Substitutions in a nanobody against a DNA polymerase beta domain protein

The target was the DNA polymerase beta domain protein region from Syntrophomonadaceae.

Target sequence: MAEGKGRADISDYRVLRRRLLGLEERKKERLYRLAWQRAVDVATMLKERYGAGEVYLYGSLAWGGFDEHSDIDLFVVGLAGEYWQAYIDAEAAASPFLVSVACAEDCTESLKAKVKEKGVRL

Starting nanobody, numbered sequentially along the chain: EVQLVESGGGLVQPGGSLTLSCAASGSISLSNPAAWYRQAPGKKRELVAGILTTGKLHYMDSVKGRFTISRDNAKNSVYLQMNSLRAEDTAVYYCAAIQTYLGSYDYWGQGTLVTVSS

Predicted complex (target, then binder):
Amino acid sequence: MAEGKGRADISDYRVLRRRLLGLEERKKERLYRLAWQRAVDVATMLKERYGAGEVYLYGSLAWGGFDEHSDIDLFVVGLAGEYWQAYIDAEAAASPFLVSVACAEDCTESLKAKVKEKGVRL
Amino acid sequence: EVQLVESGGGLVQPGGSLTLSCAASGSISLSNPAAWYRQAPGKKRELVAGILTTGKLHYMDSVKGRFTISRDNAKNSVYLQMNSLRAEDTAVYYCAAIQTYLGSYDYWGQGTLVTVSS
């Protein structure tokens, strides 16, 4: 017992490291769940209040690598009405996350094709 | 209580330039969305330019290429650079701050007059 007390116990280090990794995984899972809910909330609002036909999720939230510094990336088809107000309302609905809204009429054909193929329709 | 102060308006000839400034104080943050609106006599107030929290810019069609909105977070200020001014740009210009936390809030300044006349 004296040797174990006088040495850094490798099992204590391993337990602490596992606990820290577990906390990070739980934090990441909560982050994903909240961000996904906010993406759905924004999509619903854009459809109901601004006439959006289709809203797709893309980027790190859809394809992996989402973290606390990531934007929610949304691709919108058929957005009508006042774009500035729609963007303002999207930022409010996405809080605490930043949101980037890409409108189909203002994006490259390569982005449009990629999102239609691999995006998650909301 | 109004805590947004516009400045930089004045009389300018067609083709001239002006820079409008908007300084926020108190609890108002211009790191959130901010915009410039204008109101000409007998007309409704209209959006001129806006800047989102992300830095994404938005302009009304008639000012694209002539006006530039920018933000300085360190000074809690927003600017409107107006180039190639035209008579139809004559208006009172208002700064608006939008507080997106828990919803949209609009704070407005008193306005600064821009007159474009020969």

All structures and binding effects described here were predicted by computation, and none was measured.

1. Candidate: p.Ala34Leu/p.Gly50His/p.Ile98Pro; predicted classification: strongly affinity-reducing relative to the starting design, which remained the parent (the best design so far). The binder's Ala34 in CDR1 and Gly50 in CDR2 had grazed target Trp84, while Ile98 in CDR3 had rested on target Ile88. The variant could not be placed reliably. Larger side chains may have crowded the tryptophan, or proline may have distorted CDR3.

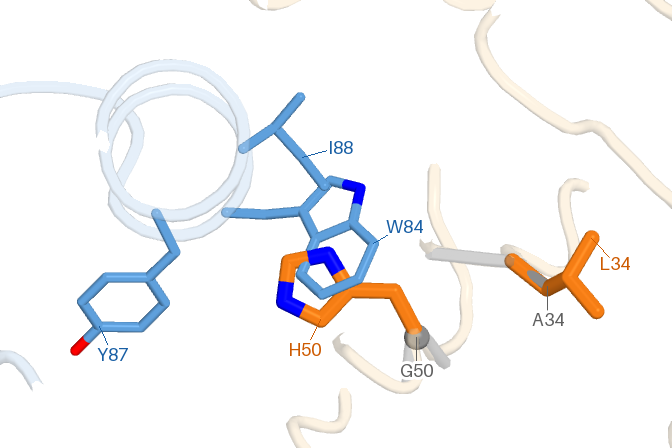
Positions of p.Gly50His/p.Ala34Leu, overlaid on the parent's pose, with old side chains gray, new ones orange, and target Trp84, Tyr87 and Ile88 blue. Here and below, any dashes link polar atoms that lie close in one sampled model; the text counts only contacts that most of the models share.

2. Modelling placed p.Lys56Arg/p.Thr100Pro/p.Tyr101Ser far below the parent. Lys56 in CDR2 had lain against target Tyr87 and hydrogen-bonded to the backbone of target Val101, whereas the two CDR3 residues had made little or no contact. No dependable complex emerged. Arginine kept the charge but perhaps not the bonding geometry, and proline could have reshaped CDR3.

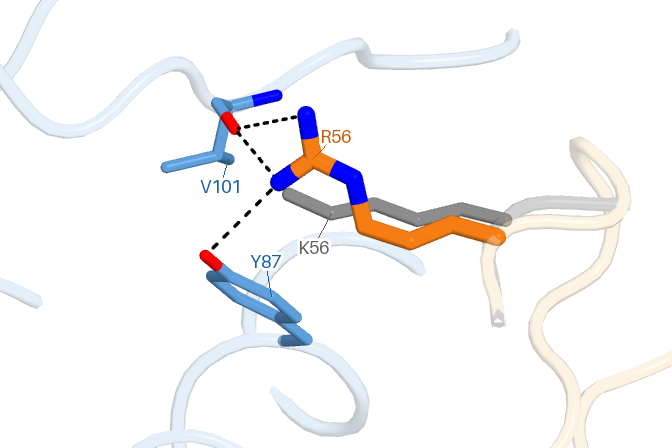
The p.Lys56Arg substitution beside target Tyr87 and Val101.

3. After p.Ile51Lys/p.Thr53Tyr/p.Ser104Asn, the binder was predicted to hold the target far more loosely than the parent did. In CDR2, Ile51 had only brushed target Trp84, but Thr53 had hydrogen-bonded to target Glu91 through both backbone and side chain. Ser104 in CDR3 had lacked a steady partner. The new pose was uncertain, though a bulky tyrosine seemed unlikely to reproduce threonine's close grip on the carboxylate.

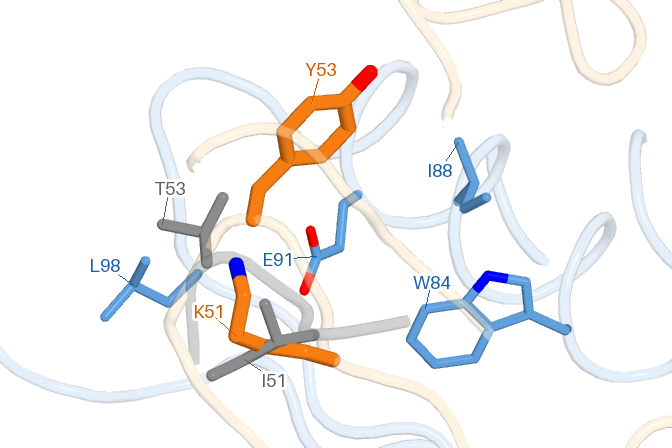
The p.Thr53Tyr/p.Ile51Lys substitutions with target Trp84, Ile88, Glu91 and Leu98.

4. In the modelled complex, p.Ile51Tyr/p.Leu52Ile/p.Thr53Glu was a strongly affinity-reducing change. Within this CDR2 stretch, Leu52 had bridged target Trp84, Tyr87 and Glu91. The candidate found no convincing pose, possibly because the new glutamate repelled target Glu91 or because beta-branched isoleucine fitted the leucine's space poorly.

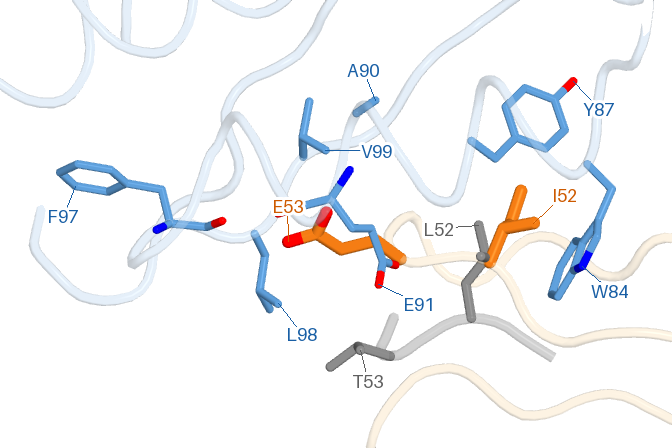
The p.Leu52Ile/p.Thr53Glu substitutions overlaid on the parent's pose, near target Trp84, Tyr87, Glu91 and Leu98.

5. The p.Gly50Gln/p.Lys56Phe candidate was classed as greatly reducing predicted affinity. Its binding mode was unresolved, but both CDR2 changes carried a plausible cost. Phenylalanine had no side-chain donor to replace lysine's bond to the target Val101 backbone, and glutamine added bulk where glycine had left room beside target Trp84.

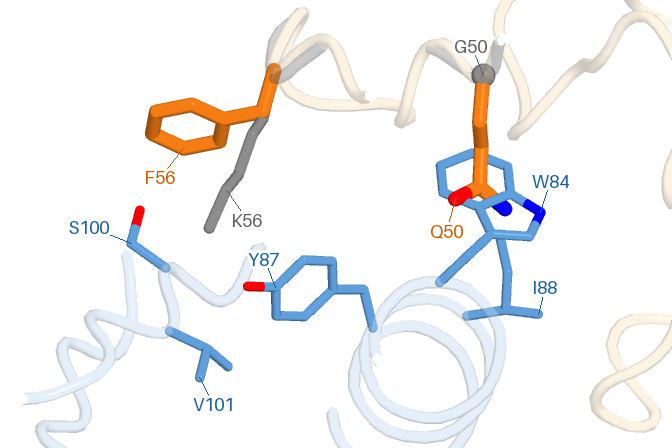
The p.Lys56Phe/p.Gly50Gln substitutions overlaid on the parent's pose, near target Trp84, Tyr87 and Val101.

6. The prediction put p.Thr54Ala/p.Ser104Asn level with the parent, and the pair was not kept. Thr54 in CDR2 had leaned on target Leu98, while the smaller alanine only skimmed target Leu98 and Glu91. Binder position 104 made no steady contact before or after. The threonine's packing therefore appeared dispensable.

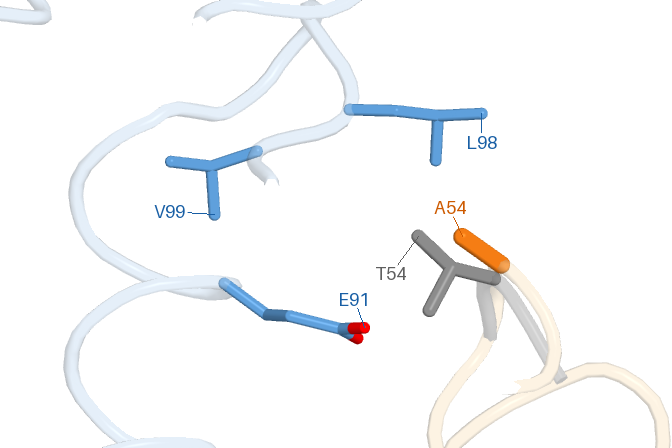
The p.Thr54Ala substitution with target Glu91, Leu98 and Val99.

7. With p.Thr53Ser/p.Ile98Val/p.Ser104Tyr, the expected hold on the target was much looser than the parent's. The binder lost a methyl group at position 53, beside target Glu91, and another at 98, against target Ile88, while gaining a large ring in CDR3. Without a trustworthy pose, poorer packing could not be told apart from crowding.

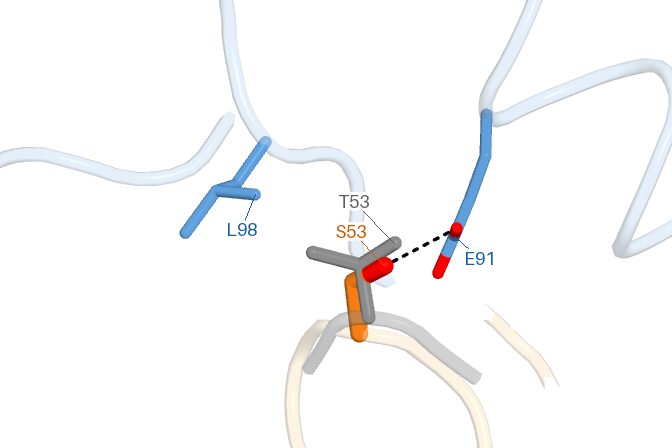
The p.Thr53Ser substitution beside target Glu91 and Leu98.

8. The p.Thr53Ser/p.Thr100Val variant was computed to be an affinity-reducing change. Thr100 in CDR3 had only lightly met target Glu91 and Ala92, and the variant had no well-defined placement. Serine retained a hydroxyl at binder position 53, so threonine's methyl may have helped orient the bond to target Glu91, although the valine could equally have been responsible.

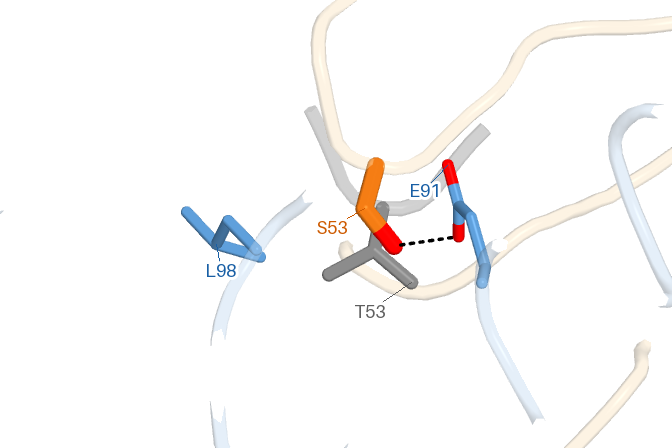
Target Glu91 and Leu98 around the p.Thr53Ser substitution.

9. Candidate: p.Gly50Ile/p.Thr53Arg; predicted classification: strongly affinity-reducing. Arginine might seem a natural partner for target Glu91, but no reliable complex was found. Its long side chain may have overshot the short bond made by the binder's threonine, or isoleucine may have filled the space that target Trp84 needed.

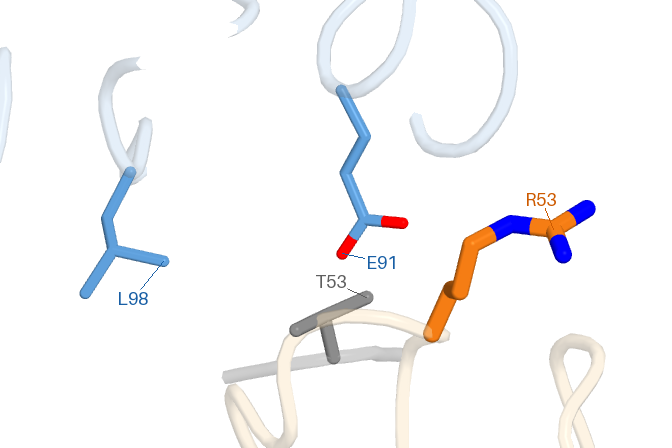
The p.Thr53Arg substitution with target Glu91 and Leu98.

10. Modelling ranked p.Gly50Arg/p.Leu52Asp/p.Ser104Met far below the parent. The CDR2 substitutions put charges where glycine and leucine had faced target Trp84, and the leucine had also met target Tyr87 and Glu91. No pose was secure, but burying charges and bringing aspartate near the target's glutamate were both likely penalties. The CDR3 methionine's role was unclear.

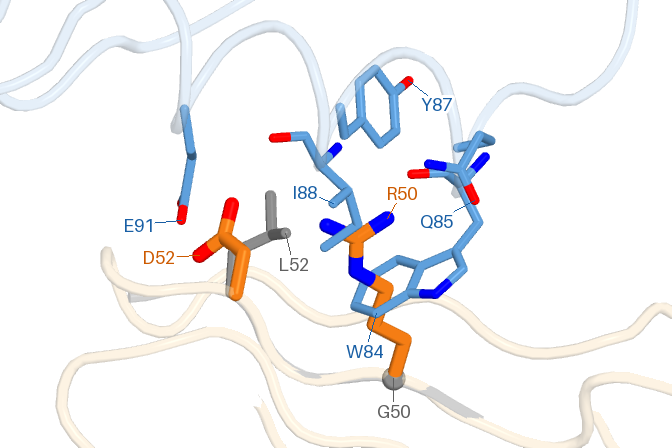
The p.Leu52Asp/p.Gly50Arg substitutions overlaid on the parent's pose, near target Trp84, Tyr87, Ile88 and Glu91.

11. After p.Tyr105Thr/p.Asp106Tyr, the binder was predicted to hold the target far more tightly, and this candidate became the parent. Neither CDR3 position had made steady contact before. Thr105 still made none, but Tyr106 hydrogen-bonded to target Gln85. Elsewhere, binder Pro33 and Thr100 settled against target Glu91, and framework Tyr37 gained a hydrogen bond to target Trp84. These wider gains suggested a better seating along the target helix, perhaps helped by removing a negative charge near an acidic surface. Neither substitution was tried alone.

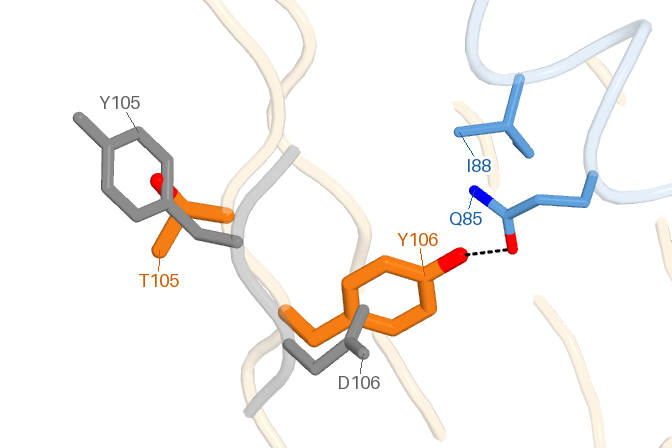
The p.Asp106Tyr/p.Tyr105Thr substitutions with target Gln85 and Ile88.

12. For the modelled complex, p.Leu30Met/p.Leu102Tyr was an affinity-neutral change, and it was not carried forward. Position 30 in CDR1 had no steady contact with either side chain, and position 102 in CDR3 only grazed target Ser95 in both designs, consistent with two peripheral sites.

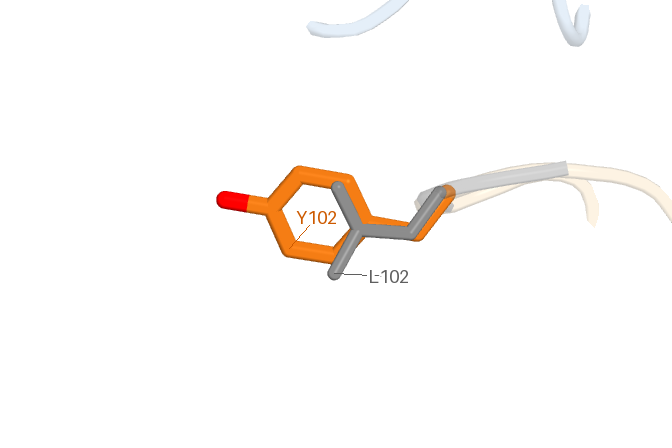
The p.Leu102Tyr substitution, with no target residue near enough to draw.

13. The p.Pro33Met/p.Ile98Val/p.Tyr106Phe candidate was classed as greatly reducing predicted affinity. Met33 in CDR1 kept proline's contacts with target Ile88 and Glu91 and also reached target Trp84. Binder Val98, however, lost isoleucine's contact with that tryptophan and scarcely reached target Ile88. Binder Phe106 lay against the same isoleucine but, lacking a hydroxyl, gave up the bond to target Gln85. Target Tyr87 also exchanged binder Lys56 for His58 as a packing partner. The new contacts apparently did not repay those lost, and the parent stayed.

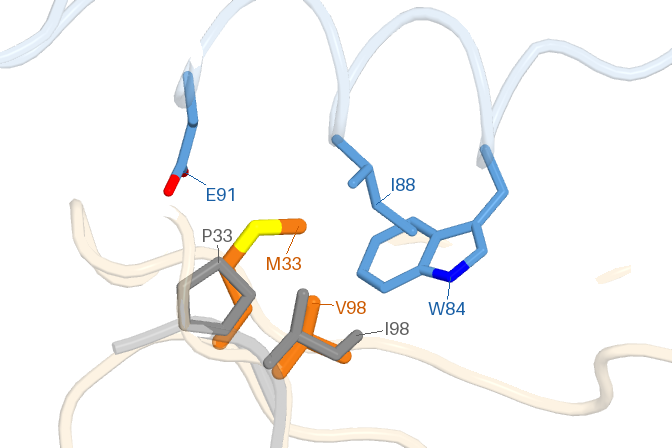
The p.Pro33Met/p.Ile98Val substitutions with target Trp84, Ile88 and Glu91.

14. The prediction placed p.Leu30Met/p.Asn32Gly/p.Ser104Ile above the parent, which it replaced. Ser104 in CDR3 had only skimmed target Ile88, Asp89 and Ala92, whereas isoleucine fitted snugly against them. The CDR1 positions made no steady contact before or after. Added nonpolar packing on the helix was the likeliest explanation, though an effect of glycine on CDR1's shape could not be excluded.

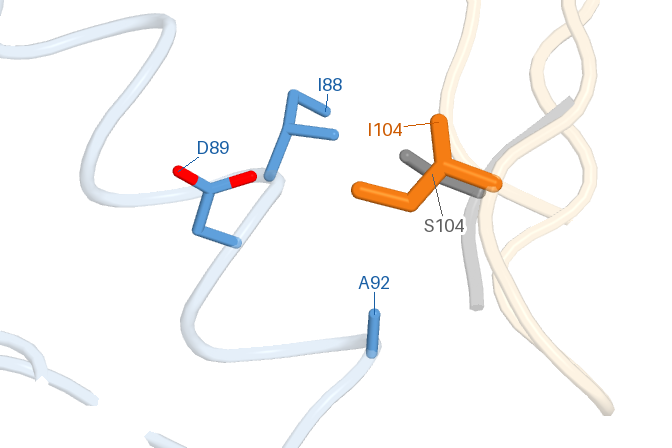
The p.Ser104Ile substitution with target Ile88, Asp89 and Ala92.

15. After p.Pro33Asn/p.Ile104Asn, the computed grip was far looser than the new parent's. Binder Pro33 had covered target Ile88 and Glu91, and binder Ile104 had covered target Ile88, Asp89 and Ala92. The variant had no reliable pose, and polar amides probably suited this packing poorly. Asn104 had been tolerated in candidate 6, but there it replaced a serine with no steady contact to lose.

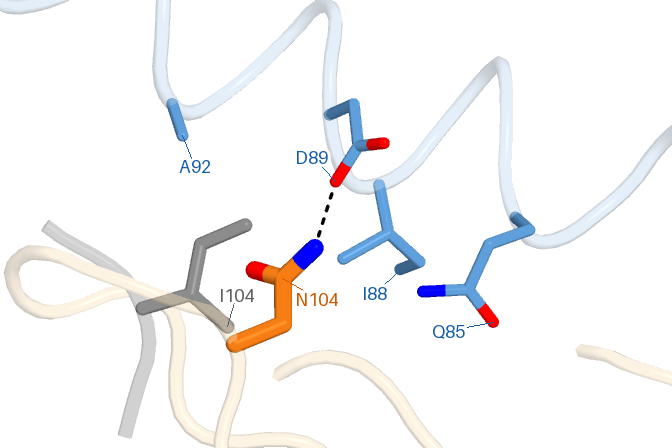
The p.Ile104Asn substitution with target Gln85, Ile88, Asp89 and Ala92.

16. The p.Pro33Glu/p.Thr53Ser/p.Thr54Val variant was predicted to be a strongly affinity-reducing change and was dropped. In the parent, Thr53 had bonded to target Glu91 and rested on target Leu98, while Thr54 had made only glancing contacts. The new arrangement was uncertain. Glutamate at binder position 33 may have repelled target Glu91 just as serine loosened the hold on it.

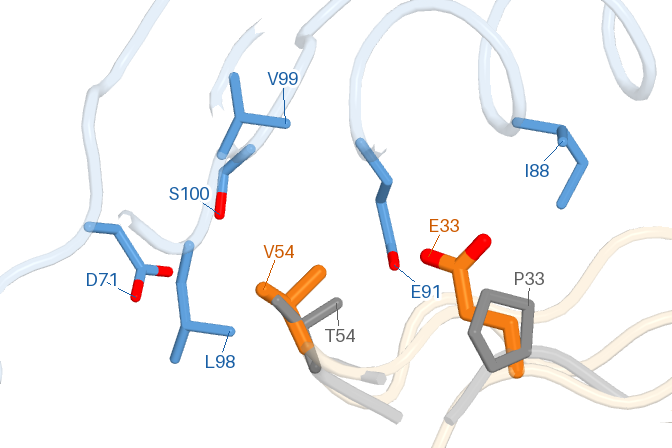
The p.Pro33Glu/p.Thr54Val substitutions overlaid on the parent's pose, near target Asp71, Ile88, Glu91 and Leu98.

The best design overall was candidate 14, which carried p.Leu30Met/p.Asn32Gly/p.Ser104Ile/p.Tyr105Thr/p.Asp106Tyr and was predicted to bind far better than the starting nanobody.

Final sequence: EVQLVESGGGLVQPGGSLTLSCAASGSISMSGPAAWYRQAPGKKRELVAGILTTGKLHYMDSVKGRFTISRDNAKNSVYLQMNSLRAEDTAVYYCAAIQTYLGITYYWGQGTLVTVSS

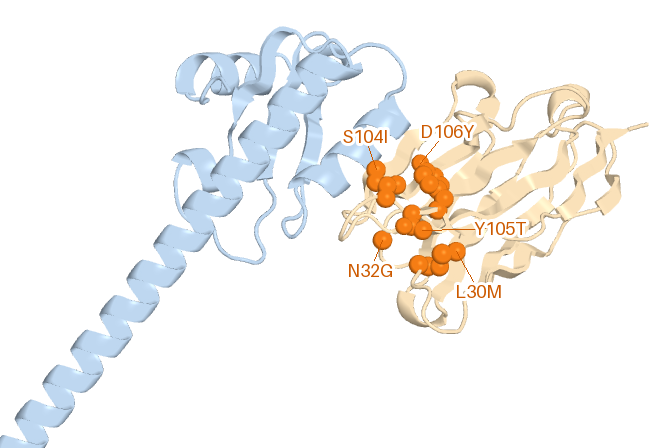
The whole final complex, with the target pale blue, the binder pale orange, and side chains that differ from the start as orange spheres.

The predictions favored a binder that covered the target helix from Trp84 to Ala92 with closely fitting, mostly nonpolar side chains. Binder Ala35, Leu47, Leu52 and His58 surrounded target Trp84, while binder Pro33, Ile98, Thr100 and Ile104 covered the patch around target Ile88, Glu91 and Ala92. Polar groups were favored where they had a specific partner: binder Thr53 with target Glu91, Lys56 with the target Val101 backbone, Tyr37 with target Trp84, and Tyr106 with target Gln85. Both gains accompanied new CDR3 contacts, from a tyrosine at 106 and an isoleucine at 104, with CDR2 left intact. Binder positions 30, 54 and 102 tolerated some change.

The predictions disfavored candidates that added bulk at binder Gly50, put acidic residues near target Glu91, or replaced binder Pro33, Leu52, Thr53, Lys56 or Ile98, even with a similar side chain. Because every candidate combined substitutions, these preferences for individual positions remain inferences.